# A minibinder against a GIY-YIG domain protein

The target was a GIY-YIG domain-containing protein from Pseudomonadota: MFRYVVYKITFPNGKIYVGKDEGAPGHSLRYFGSWDNALVEKDFTKTDLLDLTLRKQILFESDDKLEIRRKESEFIRILQSNDPAIGYNQTHRKRAAKSPLE

The starting design was an 88-residue minibinder: GKNIVIFYLDTSEIEADNQLKFIQLISKYLEELTKGAGEIIITPYSEEMRKAIEKQIEILKKLEGVEVYDTDSVRDAYEEAIKELENQ

The two are predicted to dock like this:
């Protein structure tokens, strides 16, 4: 069992959050996630928030923190989870998509 | 081993704008139960869904590779997370 993980959270609207767990205090290999609740809550009604099912998938595991940081960045880039139309990641967050003809 | 771990949590007493925070707080107390899983699912539910959820739990508990926990089975973790939420 590896110490550190890169994971993906899927929200009921299909948007995602990519994160890593590098052994912070209280750390587990299965720590759920550190998304920004304010960003997520904008997409849901209060009724939706009362029974919001979340799925967490482990994408990559390693004992090497540098490898974990590289893989997290890689998955954010590949999955485009920092695009507001796709996910909730804030690192280099893209503005709302414009028409591709502009 | 287990491939999927599912938590069905009765969050009827938690206000809507605290639901996501509660999930983030409780997850650290559930750590040991999630070791070795490739997928973790947290399903909060309201009282009106309770009977449907109980039937779902009975079905899923029969499946190989799936571990299911309800609120009562993680009561200590639930109460610690509630304490943390109230101290926010």
């Amino acid at each position: 069992m590896f110490r550190y993980v890169v994971y993906k959270i899927t929200f009921p609207n299909g948007k995602i959050y990519v994160g890593k767990d590098e052994g912070a205090p209280g750390h587990s290999l299965r720590y759920f996630g550190s998304w920004d609740n304010a960003l997520v809550e904008k997409d849901f009604t209060k009724t939706d928030l009362l029974d919001l099912t979340l799925r967490k998938q482990i994408l990559f595991e390693s004992d090497d923190k540098l490898e974990i940081r590289r893989k997290e960045s890689e998955f954010i880039r590949i999955l485009q989870s920092n695009d507001p139309a796709i996910g909730y990641n804030q690192t280099h967050r893209k503005r709302a998509a414009k028409s591709p003809l502009e | 081993g287990k491939n999927i771990v599912i938590f069905y949590l009765d969050t009827s007493e938690i206000e809507a704008d605290n639901q996501l925070k509660f999930i983030q707080l409780i997850s650290k107390y559930l750590e040991e139960l999630t070791k070795g899983a490739g997928e973790i699912i947290i399903t909060p539910y309201s009282e009106e869904m309770r009977k449907a959820i109980e039937k779902q739990i009975e079905i899923l508990k029969k499946l190989e590779g799936v571990e299911v926990y309800d609120t009562d089975s993680v009561r200590d973790a639930y109460e610690e997370a509630i304490k943390e939420l109230e101290n926010q």

At the starting site, the binder's second strand paired with a target strand through backbone hydrogen bonds to Leu54, Lys56 and Ile58. Its first helix lay alongside, across the target's Phe32, Trp35, Val40, Leu49 and Leu50.

All structures and binding effects here were computed, and none was measured. Each mutant carried two binder changes and was compared with the running best, initially the starting design.

## p.Gln24Asp and p.Ile42Met

This mutant ranked lower and was dropped. In the first helix, Gln24 had rested against target Trp35 and hydrogen-bonded to Asn37 and the backbone of Gly33 and Trp35. The shorter aspartate, which lacks a side-chain hydrogen donor, only grazed Gly33. Met42 preserved its strand contacts, making position 24 the likelier cause.

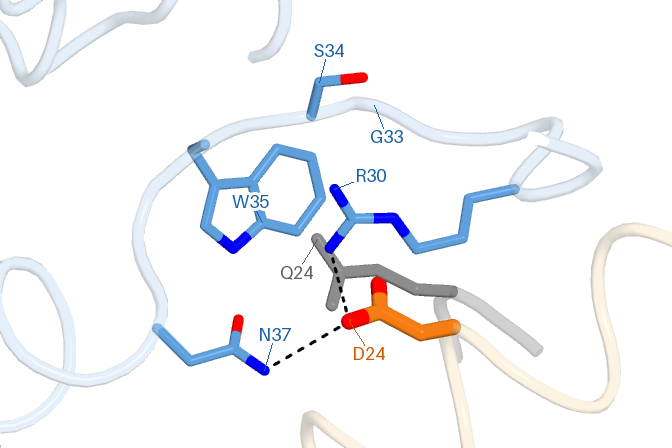
p.Gln24Asp beside target Gly33, Trp35 and Asn37, with the old side chain gray, the new one orange and target residues blue. The close-ups each come from a single predicted structure, whose polar contacts are dashed; the discussion ignores those that don't recur across predictions.

## p.Ala16Tyr and p.Thr43Val

These changes were predicted to strengthen binding, and the mutant became the running best. On the helix, Tyr16 kept alanine's contacts with target Lys46 and Leu50 and also reached Leu49. Val43, like threonine, only brushed target Thr53. Added packing or valine's preference for strands could have helped.

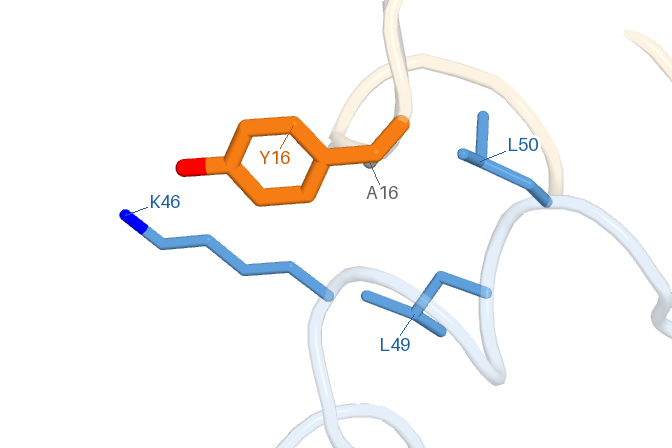
p.Ala16Tyr with target Lys46, Leu49 and Leu50.

## p.Leu20Arg and p.Glu31Trp

The calculation strongly disfavored this pair, and no reliable binding arrangement emerged. Leu20 had nestled among target Asn37, Val40, Glu41 and Leu52, a partly hydrophobic spot probably ill-suited to a long, charged arginine. Farther along the helix, Glu31 had formed a salt bridge with target Arg30 while lying near the like-charged Asp21.

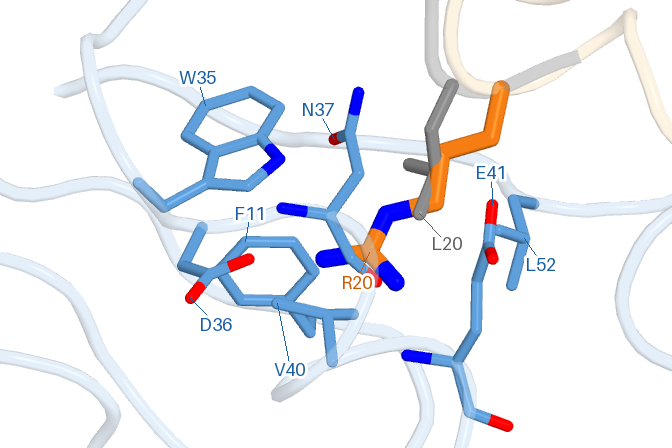
p.Leu20Arg, overlaid on the earlier design's pose, with target Trp35, Val40, Glu41 and Leu52.

## p.Tyr16Ala and p.Pro44Val

Predicted binding was improved, giving a new running best. Restoring Ala16 gave up its contact with target Leu49. Val44 touched target Leu52, as proline had, but added a backbone hydrogen bond to it. Proline has no backbone NH to donate, so replacing it plausibly extended the strand pairing, though neither change was tested alone. Binder Asp17 also gained a salt bridge to target Lys46.

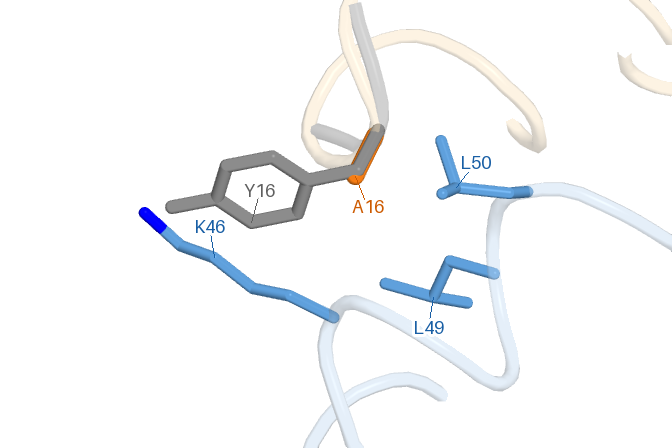
p.Tyr16Ala with target Lys46, Leu49 and Leu50.

## p.Lys21Gln and p.Lys28Arg

Predicted binding was essentially unchanged, so the running best stayed. Both residues at helix position 21 merely skimmed target Asn37. Arg28 leaned on target Tyr31, where lysine had lacked a steady partner, without evident benefit.

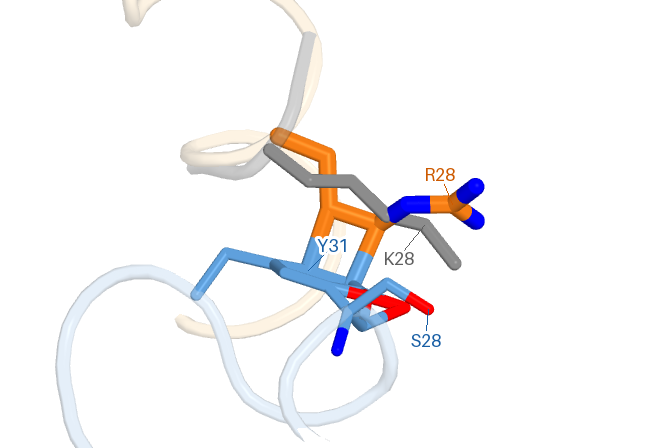
p.Lys28Arg with target Ser28 and Tyr31.

## p.Glu31Leu and p.Ile40Ser

This mutant ranked about level and was not kept. Leu31 picked up a contact with target Leu29. On the strand, the small Ser40 lost isoleucine's packing against target Phe32 and Lys56 but kept the backbone bond to Lys56. Either that packing was dispensable or Leu31 compensated.

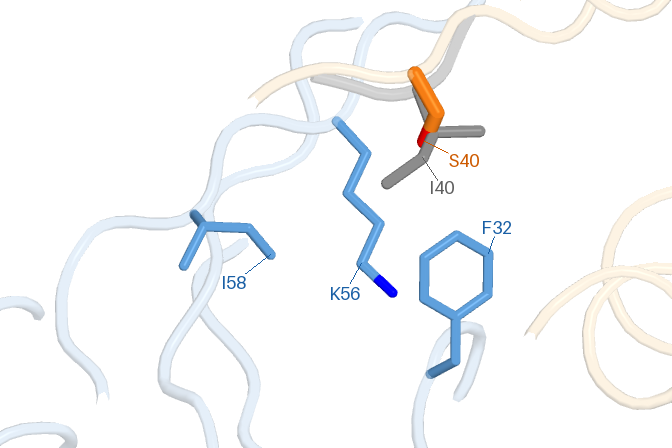
p.Ile40Ser with target Phe32, Lys56 and Ile58.

## p.Ile40Phe and p.Val44Leu

The calculation had no clear preference, and the running best remained. Phe40 left target Phe32 and spread across Ser28, Leu29, Lys56 and Ile58, while Leu44 reproduced valine's contacts. Binder Gln24 lost its hydrogen bond to target Trp35, so gains may have been offset by losses.

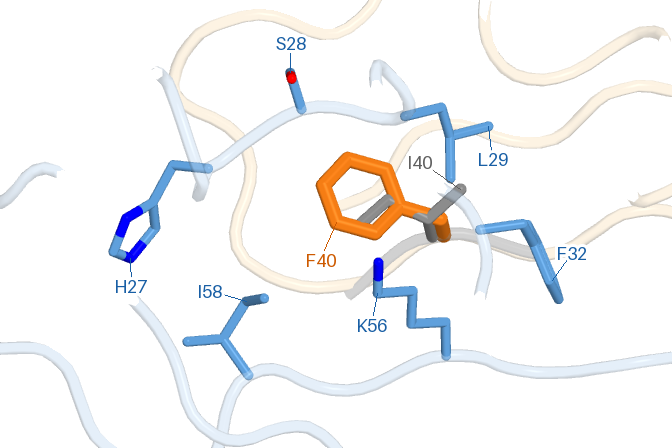
p.Ile40Phe with target Leu29, Phe32, Lys56 and Ile58.

## p.Gln19Phe and p.Lys35Phe

These changes were expected to reduce affinity and were discarded. Gln19 had lain against target Leu49; Phe19 bonded to its backbone and touched Leu50. However, binder Ala16 lost target Lys46 and Leu50, and Leu20 lost Glu41, suggesting that the bulky ring disturbed the helix's fit. Loop position 35 touched target Met1 either way.

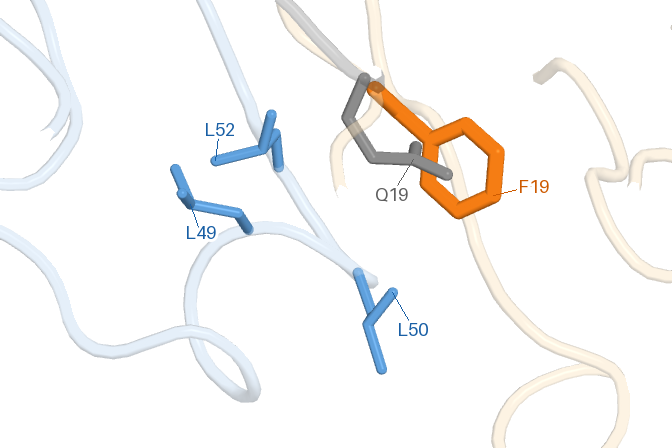
p.Gln19Phe with target Leu49, Leu50 and Leu52.

## p.Gly38Lys and p.Ser46Gly

With these loop changes, predicted binding held steady, as did the running best. Lys38 retained the backbone bond to target Ile58 and added a salt bridge to Glu61. Gly46 kept a backbone bond to target Asp51 but lost serine's side-chain bond. The effects may have cancelled, or both been small.

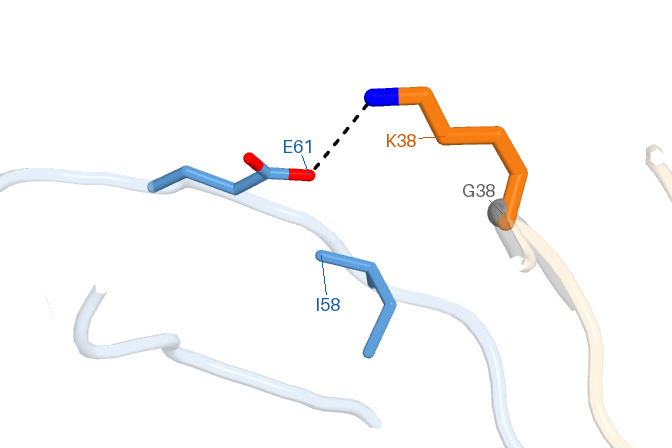
p.Gly38Lys with target Ile58 and Glu61.

## p.Val44Asn and p.Gln88Glu

The mutant ranked about the same and was set aside. Asn44 stopped packing against target Leu52 but kept the backbone bond, hinting that the main chain mattered more here. Position 88, the binder's last, had no stable target contact.

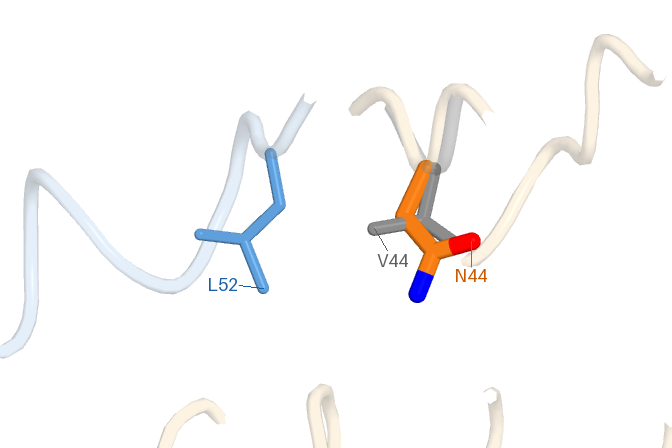
p.Val44Asn with target Leu52.

## p.Leu20Val and p.Gln24Gly

This pair was predicted to weaken binding greatly and was rejected. The shorter Val20 reached target Trp35 and Val40 but lost Glu41, Leu49 and Leu52. Gly24 gave up all of glutamine's hydrogen bonds, and glycine also tends to destabilize helices. Either change could have been costly.

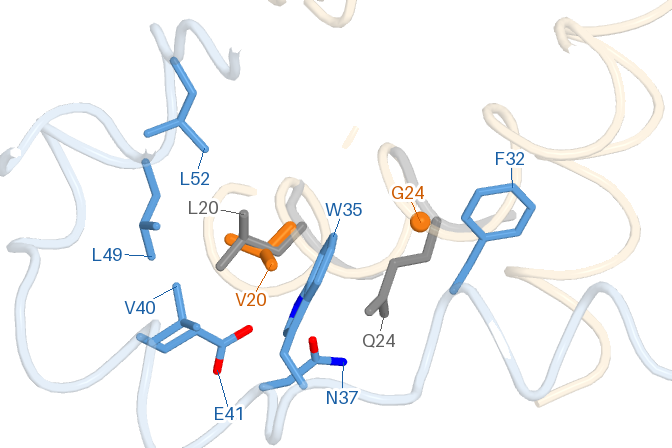
p.Leu20Val and p.Gln24Gly with target Trp35, Asn37, Val40 and Leu52.

## p.Ile23Thr and p.Val44Ala

Predicted binding was reduced, leaving the running best in place. Ile23 had spanned target Phe32 and Leu54 from the helix; the smaller, polar threonine reached only Leu54. Ala44 kept its backbone bond to target Leu52 without the packing. Since Asn44 had shed that packing harmlessly, position 23 seemed the likelier culprit.

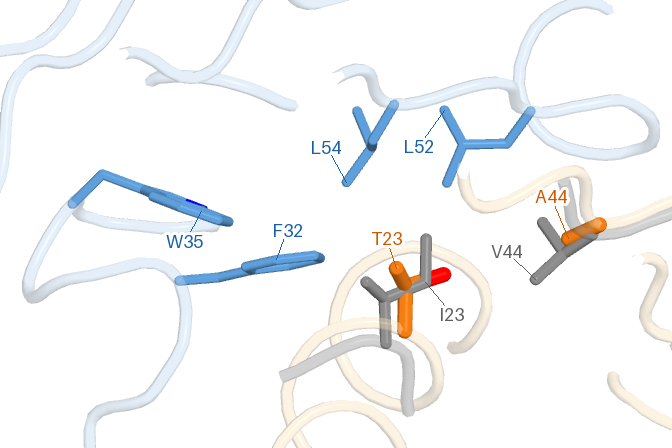
p.Ile23Thr and p.Val44Ala with target Phe32, Leu52 and Leu54.

## p.Lys35Glu and p.Val43Asn

No real shift in affinity was expected, and neither change was retained. Glu35 drew away from target Met1. On the strand, Asn43 maintained valine's packing on target Thr53 and added a hydrogen bond, which may only have replaced one to water.

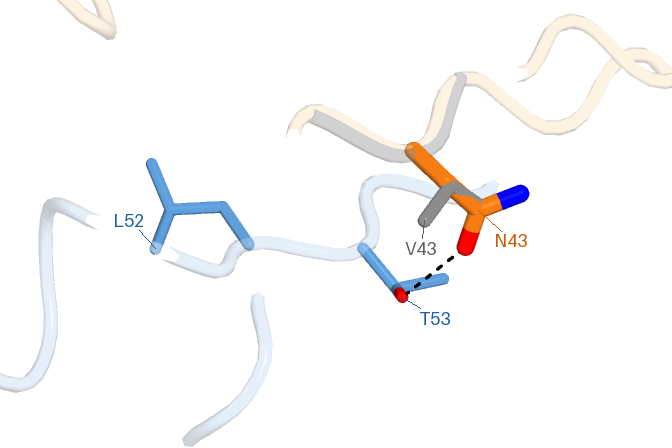
p.Val43Asn with target Leu52 and Thr53.

## p.Leu20Thr and p.Lys21Glu

This mutant was disfavored by the calculation and dropped. Thr20 exchanged leucine's packing for hydrogen bonds to target Asn37 and Glu41. Glu21 bonded to target Asn37 and formed a salt bridge with Arg30. These polar gains apparently could not replace leucine's cover of target Val40, Leu49 and Leu52.

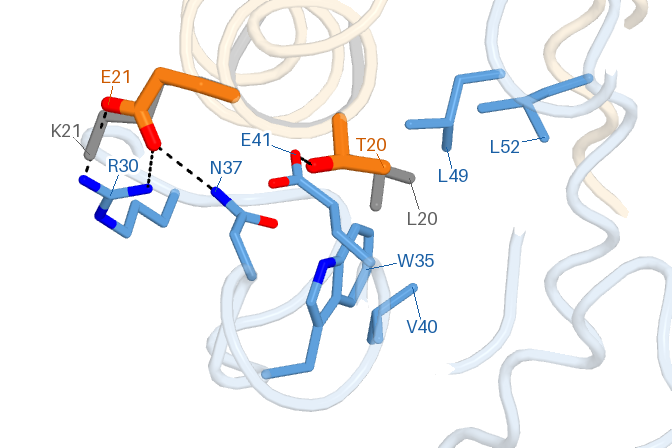
p.Leu20Thr and p.Lys21Glu with target Arg30, Asn37, Val40 and Glu41.

## p.Lys21Tyr and p.Gln24Arg

The pair ranked alongside the running best without replacing it. Tyr21 hardly met target Asn37. Arg24 lost glutamine's bond to that residue but still rested on target Trp35 and bonded to the backbone of Gly33 and Trp35. Unlike aspartate or glycine, it offered length and hydrogen donors, which probably sufficed.

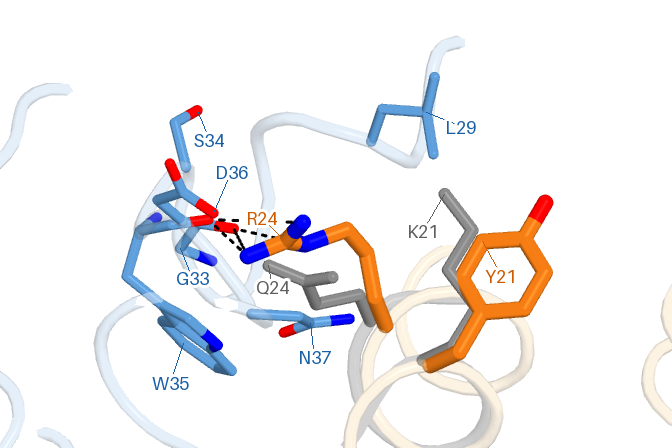
p.Gln24Arg and p.Lys21Tyr with target Gly33, Ser34, Trp35 and Asn37.

## p.Glu31Tyr and p.Ile40Met

Predicted binding stayed much the same, and the mutant was passed over. Tyr31 found target Pro25, while Met40 lost target Phe32 but held Lys56 through both backbone and side chain. Position 40 had now accommodated several uncharged shapes.

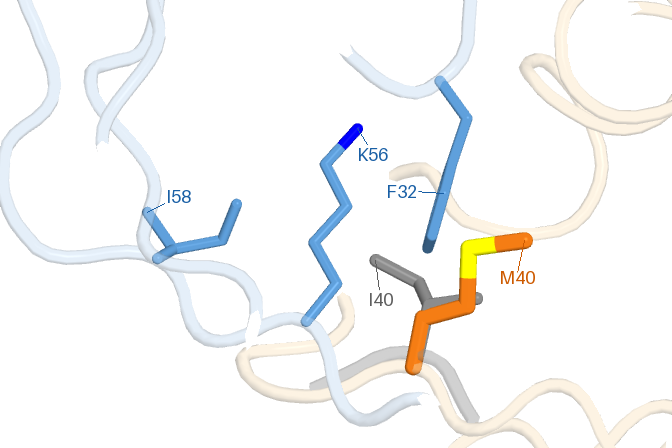
p.Ile40Met with target Phe32, Lys56 and Ile58.

## p.Gly1Lys and p.Val44Glu

These changes ranked lower and were not adopted. Position 1 remained without a steady partner, and Glu44 kept valine's contacts with target Leu52. Yet binder Val43 lost target Thr53, and Ser46 lost its bonds to Asp51. A negative charge near that aspartate may have loosened the strand's end.

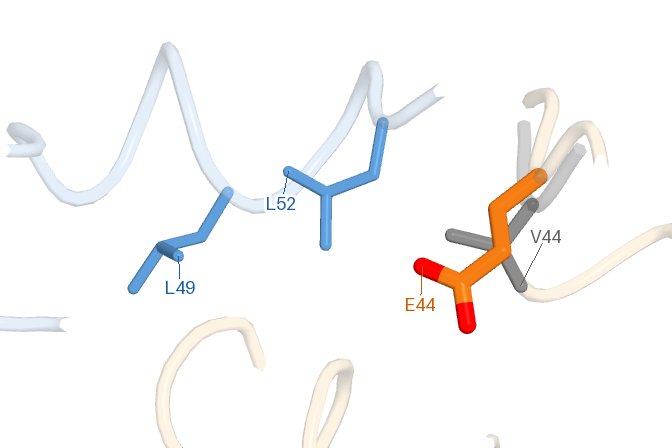
p.Val44Glu with target Leu49 and Leu52.

## p.Lys28Ile and p.Ile40Lys

Predicted binding was sharply reduced, and the running best stood. The binder shifted, with Ile28 just grazing target Gly26 and Lys40 making no lasting contact. The backbone bonds to target Lys56 and Ile58 both disappeared. Repulsion between Lys40 and target Lys56 was a plausible cause, although Ile28 could have contributed.

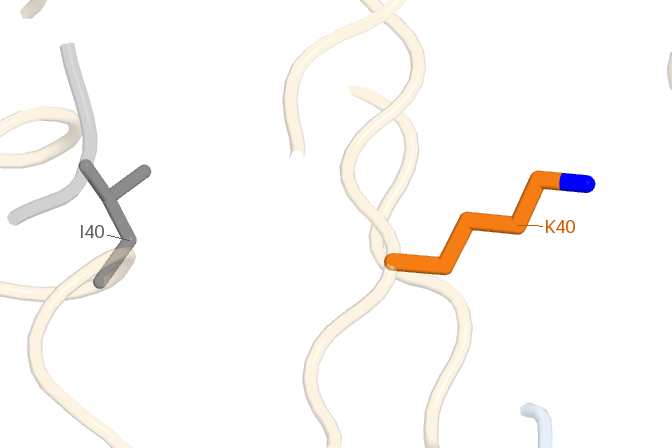
p.Ile40Lys, with the old binder overlaid on the new pose and no target residue near enough to draw.

## p.Ser46Gln and p.Ala52Glu

This pair was expected to enhance affinity and became the running best. Ser46 had bonded to target Asp51 from the loop after the strand; the longer glutamine instead lay against Leu50 and bonded to its backbone. Binder Gln19 and Glu31 also gained contacts with target Leu50 and Leu29, respectively. Glu52, in the second helix, had no steady target contact, so Gln46 offered the more direct explanation, though it was not tested alone.

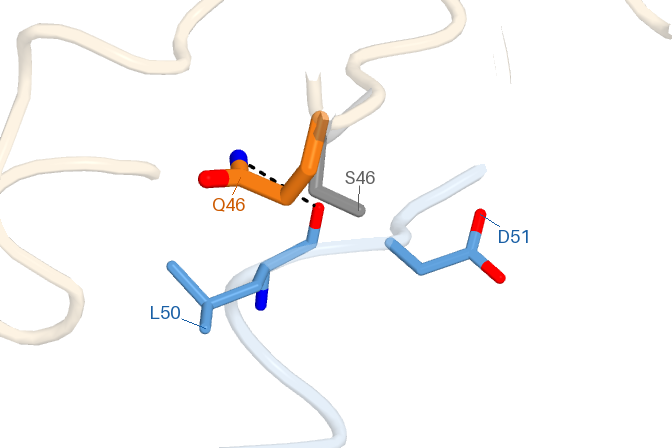
p.Ser46Gln with target Leu50 and Asp51.

## The final design and the target's preferences

That last mutant was the best overall: GKNIVIFYLDTSEIEADNQLKFIQLISKYLEELTKGAGEIIIVVYQEEMRKEIEKQIEILKKLEGVEVYDTDSVRDAYEEAIKELENQ

It carried p.Thr43Val, p.Pro44Val, p.Ser46Gln and p.Ala52Glu, ranked far higher than the start, and had a confidently predicted interface.

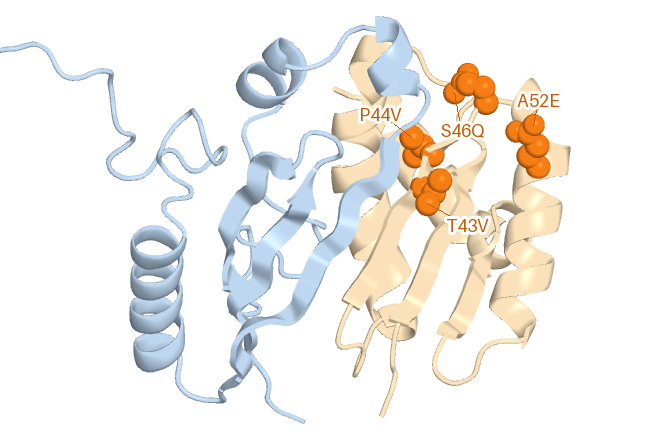
The whole final complex, with the target pale blue, the binder pale orange and side chains differing from the start as orange spheres.

Because changes came in pairs, the lessons for single positions remained inferences. The predictions favored continuous strand pairing, from binder positions 38, 40, 42 and 44 to target Ile58, Lys56, Leu54 and Leu52. Position 44 suited a residue with a backbone NH, such as valine, leucine or asparagine, and position 40 accepted varied uncharged side chains. Beyond the strand, glutamine at 46 suited target Leu50.

On the helix, the predictions favored hydrophobic Leu20 against target Val40, Leu49 and Leu52, and Ile23 against Phe32 and Leu54. Position 24 called for a long hydrogen donor, glutamine or arginine, to reach the backbone of target Gly33 and Trp35.

The calculations argued against shorter or polar residues at binder positions 20 and 23, aspartate or glycine at 24, phenylalanine at 19, lysine at 40 and glutamate at 44. Extra contacts at the rim generally brought no predicted gain when this core was not preserved.